# Editing a minibinder against a DUF982 domain-containing protein

Our target is a DUF982 domain-containing protein from Alphaproteobacteria.

Target sequence: MAEHAIHPPIHLVTHPDEPVRSLEAAAKVIRRHAGDQLDRKAEHVLHQIKSAATLEQAEAAGKTFRAWAEAEGLLLVPPEDRKRA

Starting binder: SRELVREVEETLEEIARKTPPSDPELARIGERVRRIVEKAVREGTIPALREAHKQLVDISEKLNLKTEARKEVAKNIHRLQYLLYEMVKELEAQ

Predicted starting complex, target first:
């Protein structure tokens, strides 16, 4: 089953050729990045990922993960997406 | 490209600025990052740039994010990973 998939895949600067394709992979990224220093934002994202049961919840968790990755500087985005306009 | 090299230099300077005197371990990490990146940029080959990227990933994954300064430095190390990747992509497109 392709449950908890992330579409489109999310590319990260740490592993640009191995995009994040699932919520399971996203959770591993959060834990690897935070180590034993999980802050409130990372805990919230991780909880949302782990509690997602429906397609809508999975899609929301994926968007939340993407926003978290961007705030942490992990997101591999085209330069124009980083500009305010 | 010259713009990517300029951005690398700016990012290395930002790491130095964000490293407080009270965290000498972070200062040593920042110096190691600078030496890795400067060597790879000076060599300017795909293998050298890929090796530097790999080493920065290892450094960022082992960096304990116990302070706000360390979190800020980690974001700049991620920016260097991005810039090294972009340099590789530029060379592959030649």

Every structure and every binding outcome here is computed rather than measured.

## Helix 3 and the loop after it

We begin with H53S. The binder's His53, on helix 3, hydrogen-bonds to the backbone of the target's Val13 and rests against its Thr14. Our annotation for this edit: probably a far worse binder. The variant has no reliable predicted placement on the target. Serine may be too short to reach that backbone, so the starting design remains our template, the design we go on editing.

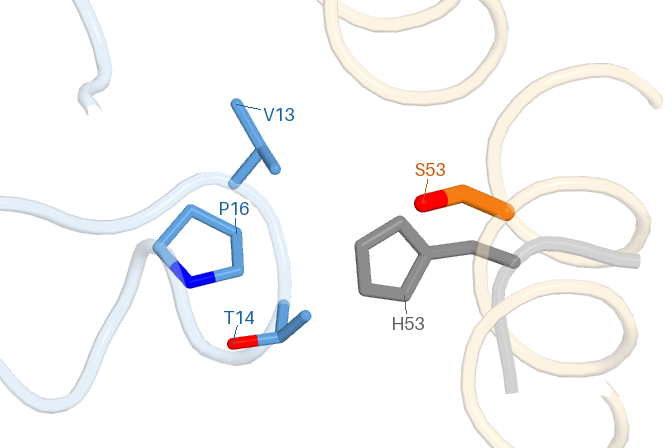
H53S beside the target's Val13, Thr14 and Pro16, with the old side chain in gray, the new one in orange and target residues in blue. Each close-up shows one of several predicted models, with close polar atoms joined by dashes; some don't hold up in repeat predictions, and the text doesn't count them.

Next is L65I, in a binder loop, where Leu65 leans on the target's His33. The variant is predicted to bind less tightly than the template. Ile65 leaves that histidine and only grazes the target's Gln37. Isoleucine is just as greasy as leucine, but it branches closer to the backbone, so shape is the likely problem.

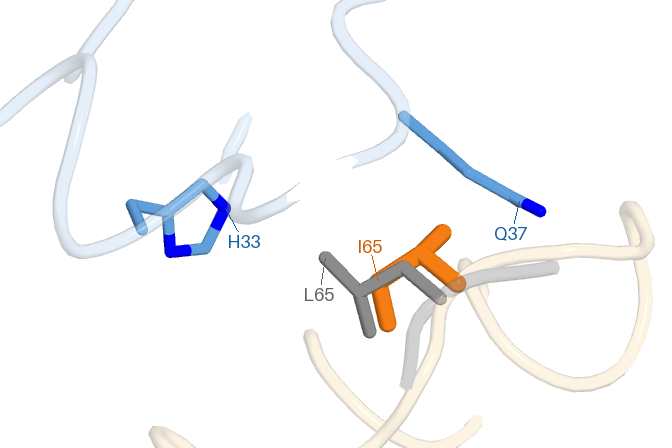
L65I with the target's His33 and Gln37.

Back on helix 3, V57F replaces a valine that sits against the target's Thr14. Once it is introduced, the binder is expected to become much weaker, and no dependable pose emerges. Presumably a space that suits valine cannot take an aromatic ring. We keep Val57.

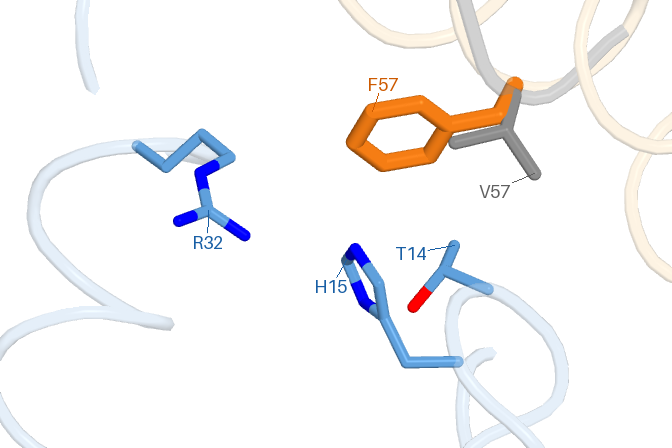
V57F with the target's Thr14, His15 and Arg32.

## Around the target's Val13

Now we move to helix 4 for Q81L, where the binder's Gln81 lies against the target's Val13. Modeling suggests that the binder gains affinity. Leu81 touches the target's Thr14 as well as Val13, although the binder's His78 and Tyr82 lose contact with that valine. A nonpolar side chain probably suits these methyl groups better than an amide does. Q81L joins the template.

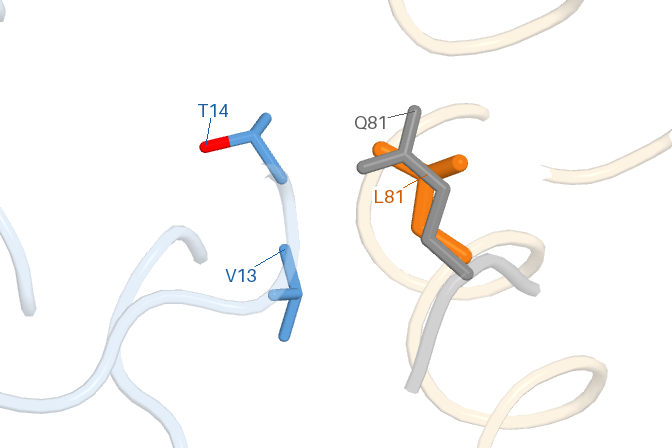
Q81L with the target's Val13 and Thr14.

With H53F we return to the histidine that hydrogen-bonds to the target's Val13 backbone and touches its Thr14. The verdict: probably a far worse binder. Phe53 meets the target's Thr14 and Pro16, but it cannot make the hydrogen bond. Taken with the serine result, this suggests that the position needs both reach and a polar group.

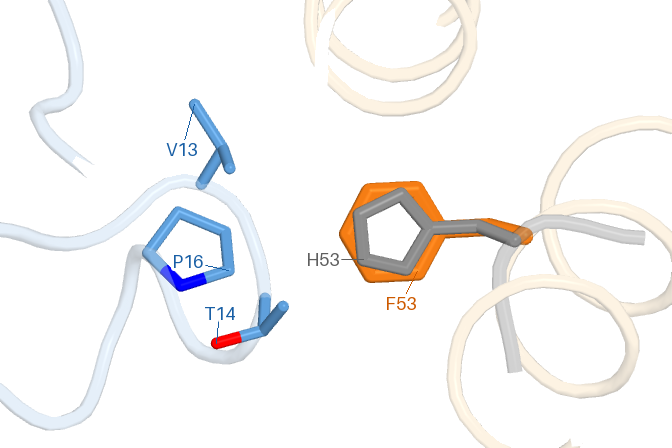
H53F with the target's Val13, Thr14 and Pro16.

Now consider H78K, on helix 4. The binder's His78 hydrogen-bonds to the backbone of the target's Glu72 and lies across its Gly73 and Leu74. The modeled complex is less tight than the template's. Lys78 loses the hydrogen bond, yet touches the target's Val13, His33, Glu72, Gly73 and Leu74. Wider contact need not help: placing a charge in this partly nonpolar patch may cost more than it returns.

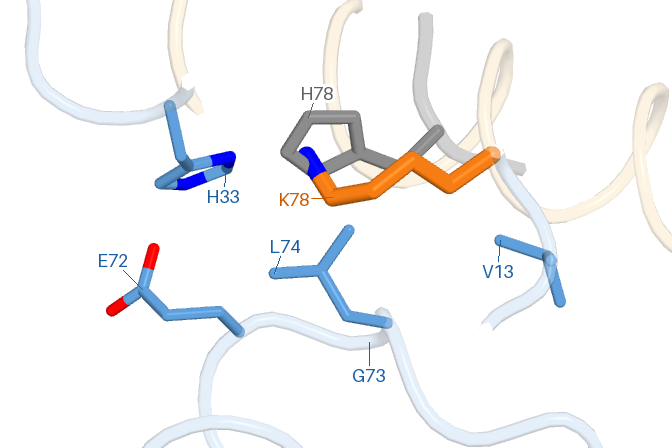
H78K with the target's Val13, His33, Glu72, Gly73 and Leu74.

H78L replaces the same histidine, still bonded to the target's Glu72 backbone and resting on its Gly73 and Leu74. With this edit, the binder is predicted to become tighter. Leu78 also gives up the hydrogen bond, but covers the target's Val13, Gly73 and Leu74, while the binder's Lys75 gains a hydrogen bond to the target's Ala71 backbone. A well-fitting, uncharged side chain seems to matter more here than the original bond. We carry H78L forward.

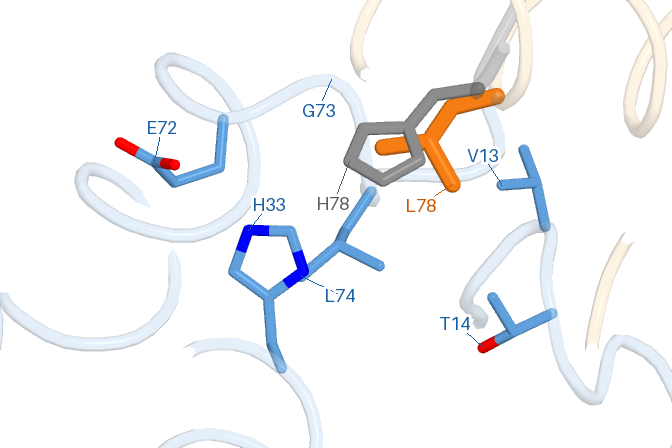
H78L with the target's Val13, Glu72, Gly73 and Leu74.

What about L81D, at the leucine touching the target's Val13 and Thr14? Modeling points to a large loss of affinity, with no trustworthy arrangement of the complex. Aspartate is short and charged, and would probably have to shed water against a surface that offers little in return. Leu81 stays.

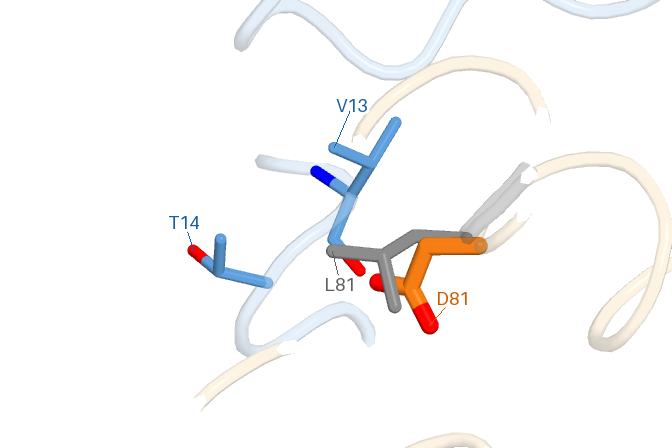
L81D, laid onto the template's pose, with the target's Val13 and Thr14.

## The binder's loop and the helices on either side

L65P takes us back to the loop leucine that leans on the target's His33. We annotate this one as probably a worse binder. Pro65, like isoleucine, only brushes the target's Gln37. Other links vanish too: binder Asn64 to target Asp36, binder Lys71 to target Asp39, and binder Lys75 to target Glu72. Proline likely lacks leucine's reach, and its rigid ring may also reshape the loop.

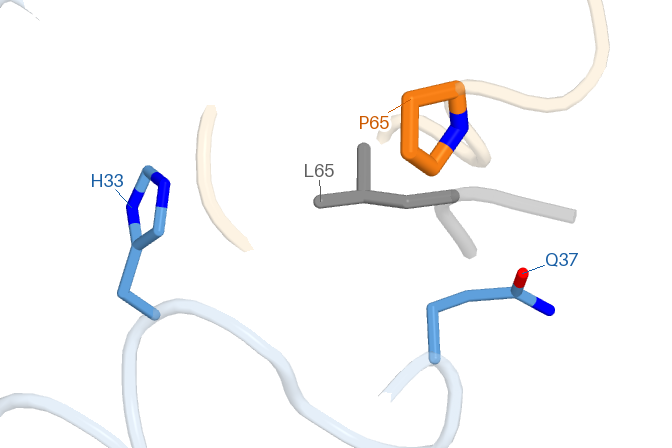
L65P with the target's His33 and Gln37.

Next door, N64L replaces the asparagine that hydrogen-bonds to the target's Asp36. This variant is expected to bind less tightly than the template. Leu64 makes only glancing contact with the target's Gln37, and a salt bridge between the binder's Glu86 and the target's Arg82 disappears. Leucine has no hydrogen-bond donor to offer a carboxylate, which plausibly explains the loss.

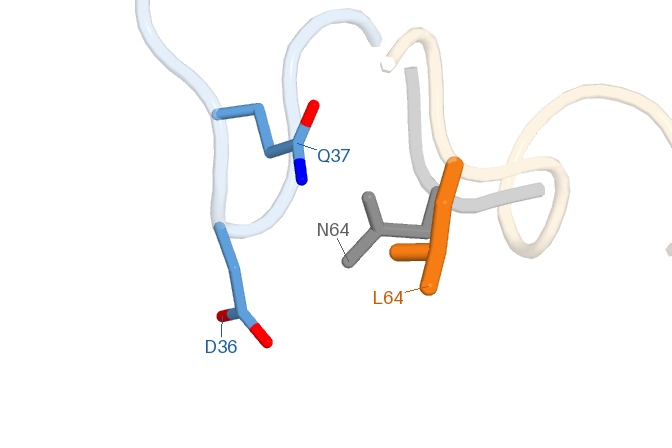
N64L with the target's Asp36 and Gln37.

On helix 4, L81F swaps out the leucine nestled against the target's Val13 and Thr14. Once it is in place, predicted binding becomes far weaker, and the model cannot settle on a convincing complex. Being hydrophobic is evidently not enough. Comparing glutamine, aspartate, leucine and phenylalanine, we can infer a preference for a nonpolar side chain of moderate size.

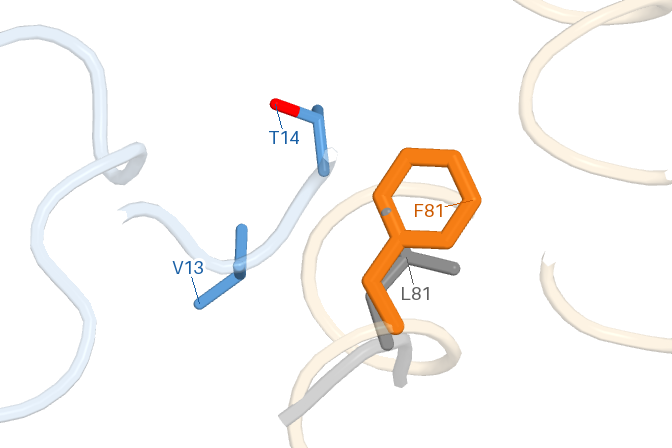
L81F with the target's Val13 and Thr14.

E61W is on helix 3, where the binder's Glu61 lies alongside the target's Arg32. Modeling suggests that the binder loses affinity. Trp61 touches the target's His15 and Arg32, and salt bridges appear from binder Glu7 to target Arg82 and from binder Arg50 to target Asp17. But the binder's Asn64 and Lys71 let go of the target's Asp36 and Asp39. The bulky ring may shift the binder, and it removes a negative charge beside an arginine. We keep the glutamate.

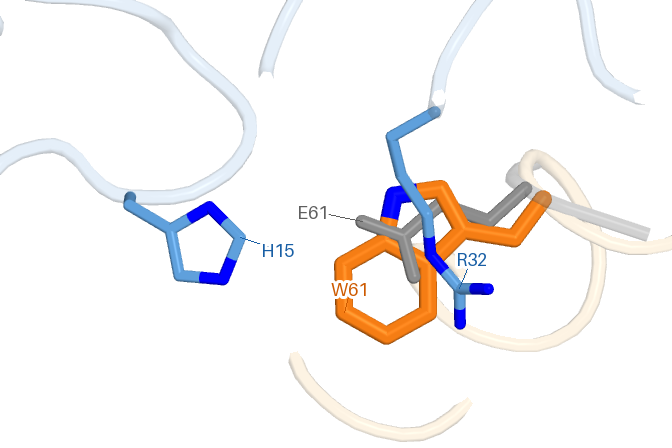
E61W with the target's His15 and Arg32.

## Helix 4 and the target's Val13 and C-terminal stretch

Further along helix 4 comes Y82Q, where the binder's Tyr82 rests on the target's Leu76. Our annotation: probably a better binder. Gln82 hydrogen-bonds to the backbone of the target's Val77 and contacts both that valine and the target's Arg82. That arginine gains a salt bridge with the binder's Glu7, though it also comes near the like charge of the binder's Arg79. The binder's Glu86 now reaches the target's Pro79. A slim amide seems well suited to this stretch of loop backbone, and Y82Q enters the template.

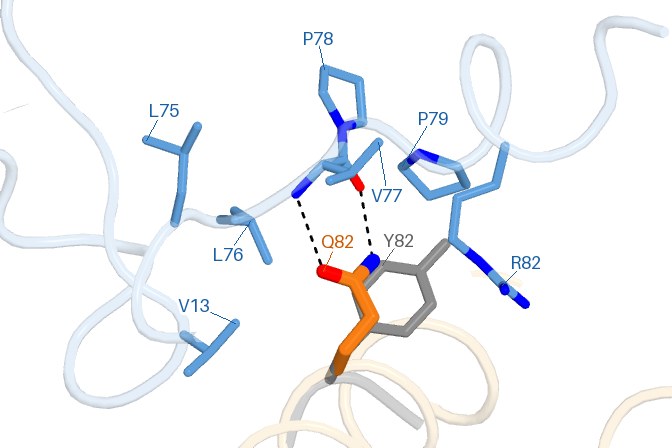
Y82Q with the target's Leu76, Val77, Pro79 and Arg82.

Q82F then replaces that glutamine, which bonds to the target's Val77 backbone and touches its Arg82. The computed complex is less tight than the template's. Phe82 contacts the target's Val13, Leu76 and Arg82, but the hydrogen bond is gone. The binder's Leu65 also slips off the target's His33, and its Glu86 stops nestling against the target's Arg82. As with tyrosine, a ring apparently cannot make up for the backbone bond.

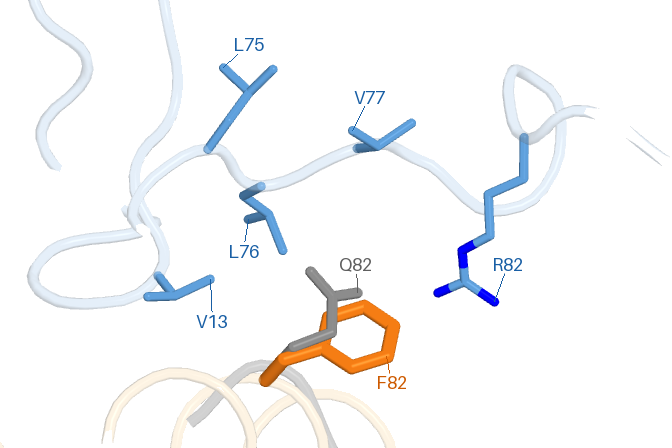
Q82F with the target's Val13, Leu76, Val77 and Arg82.

L78I alters the leucine covering the target's Val13, Gly73 and Leu74. After this edit, the binder is predicted to be much weaker. Ile78 retains only Leu74. The binder's His53 and Gln82 pick up the target's Pro16 and Val13, respectively, but its Asn64, Leu65 and Lys71 all lose their partners. Branching near the backbone probably spoils the fit and shifts the binder, so leucine's advantage here looks like shape as well as greasiness.

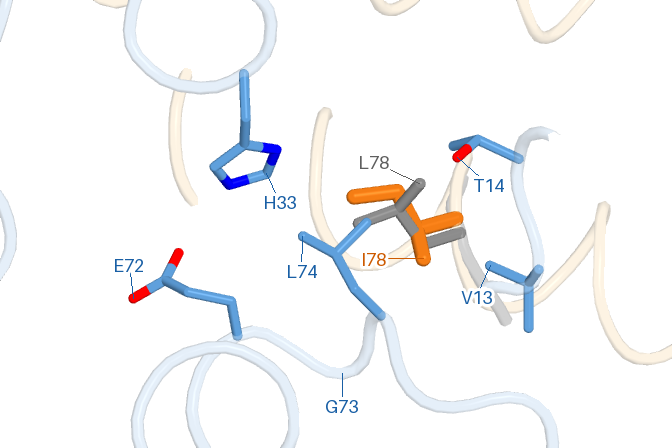
L78I with the target's Val13, Gly73 and Leu74.

Across on helix 3, H53I replaces the histidine that bonds to the target's Val13 backbone and meets its Thr14. The modeling indicates a loss of affinity. Ile53 makes no lasting contact with the target, consistent with a need for histidine's polar reach. The contacts do not explain why the loss is smaller than with serine or phenylalanine.

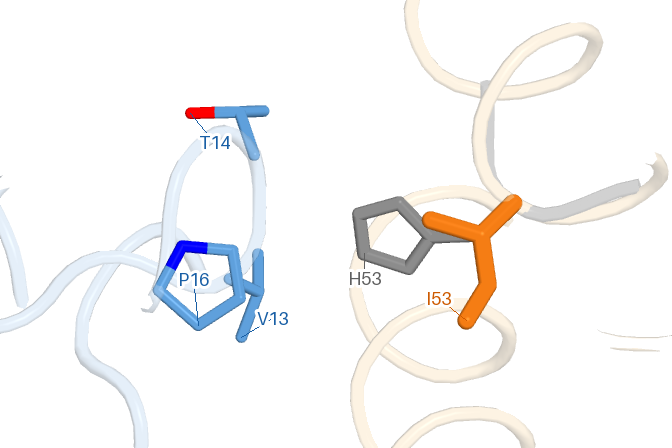
H53I with the target's Val13, Thr14 and Pro16.

Q82K revisits the glutamine that hydrogen-bonds to the target's Val77 backbone and lies against its Arg82. The call: probably a far worse binder. Lys82 merely skims the target's Val13. The binder's Glu7 loses its salt bridge to the target's Arg82, and its Asn64 and Leu65 lose the target's Asp36 and His33. Repulsion from that arginine may compound the loss of the backbone bond. Gln82 stays.

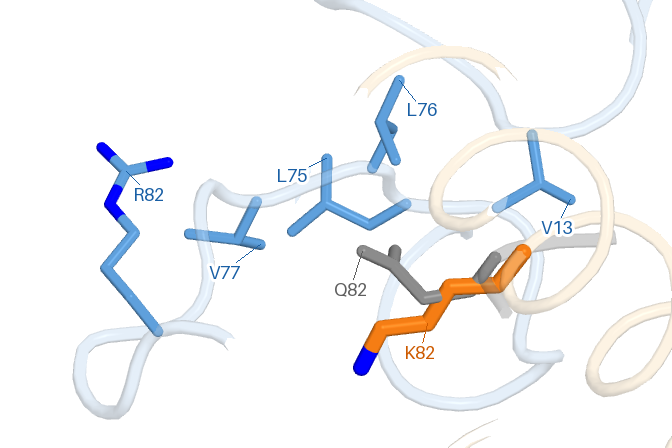
Q82K with the target's Val13, Val77 and Arg82.

## The whole interface

The best design carries Q81L, H78L and Y82Q. It is predicted to bind far better than the starting design, and its modeled interface is a confident one.

Final binder: SRELVREVEETLEEIARKTPPSDPELARIGERVRRIVEKAVREGTIPALREAHKQLVDISEKLNLKTEARKEVAKNILRLLQLLYEMVKELEAQ

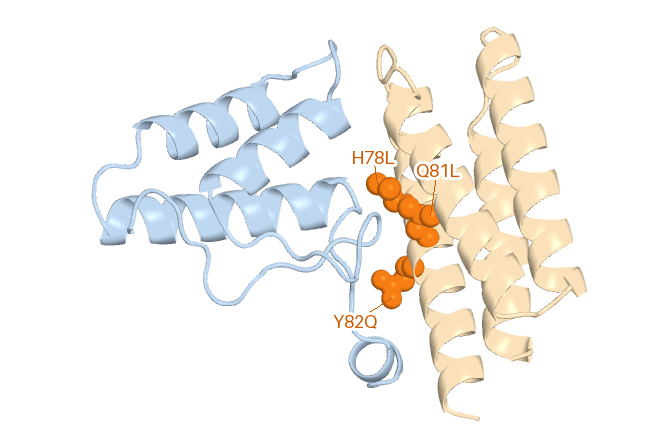
The final complex, with the target in pale blue, the binder in pale orange and the side chains that differ from the start as orange spheres.

So what does this target want? Around its Val13, Thr14, Gly73 and Leu74, the predictions favor nonpolar side chains of just the right shape: leucine at binder positions 78 and 81, and a compact valine at 57. They disfavor charge at 78 or 81, aromatic bulk at 57 or 81, and isoleucine at 78.

Where the target's loops offer backbone, the predictions favor polar side chains that reach it: the binder's His53 for Val13 and its Gln82 for Val77. Serine and nonpolar residues fare worse at 53, as do aromatic rings and especially lysine at 82.

Around that center, they favor keeping the binder's Glu61 beside the target's Arg32, its Asn64 bonded to Asp36, and its Leu65 against His33. Salt bridges from the binder's Lys71 to the target's Asp39, and from its Glu7 and Glu86 to the target's Arg82, complete the modeled interface, though no trial edits those residues directly. Above all, the predictions favor matching each patch in shape and polarity over simply adding bulk or hydrophobic surface.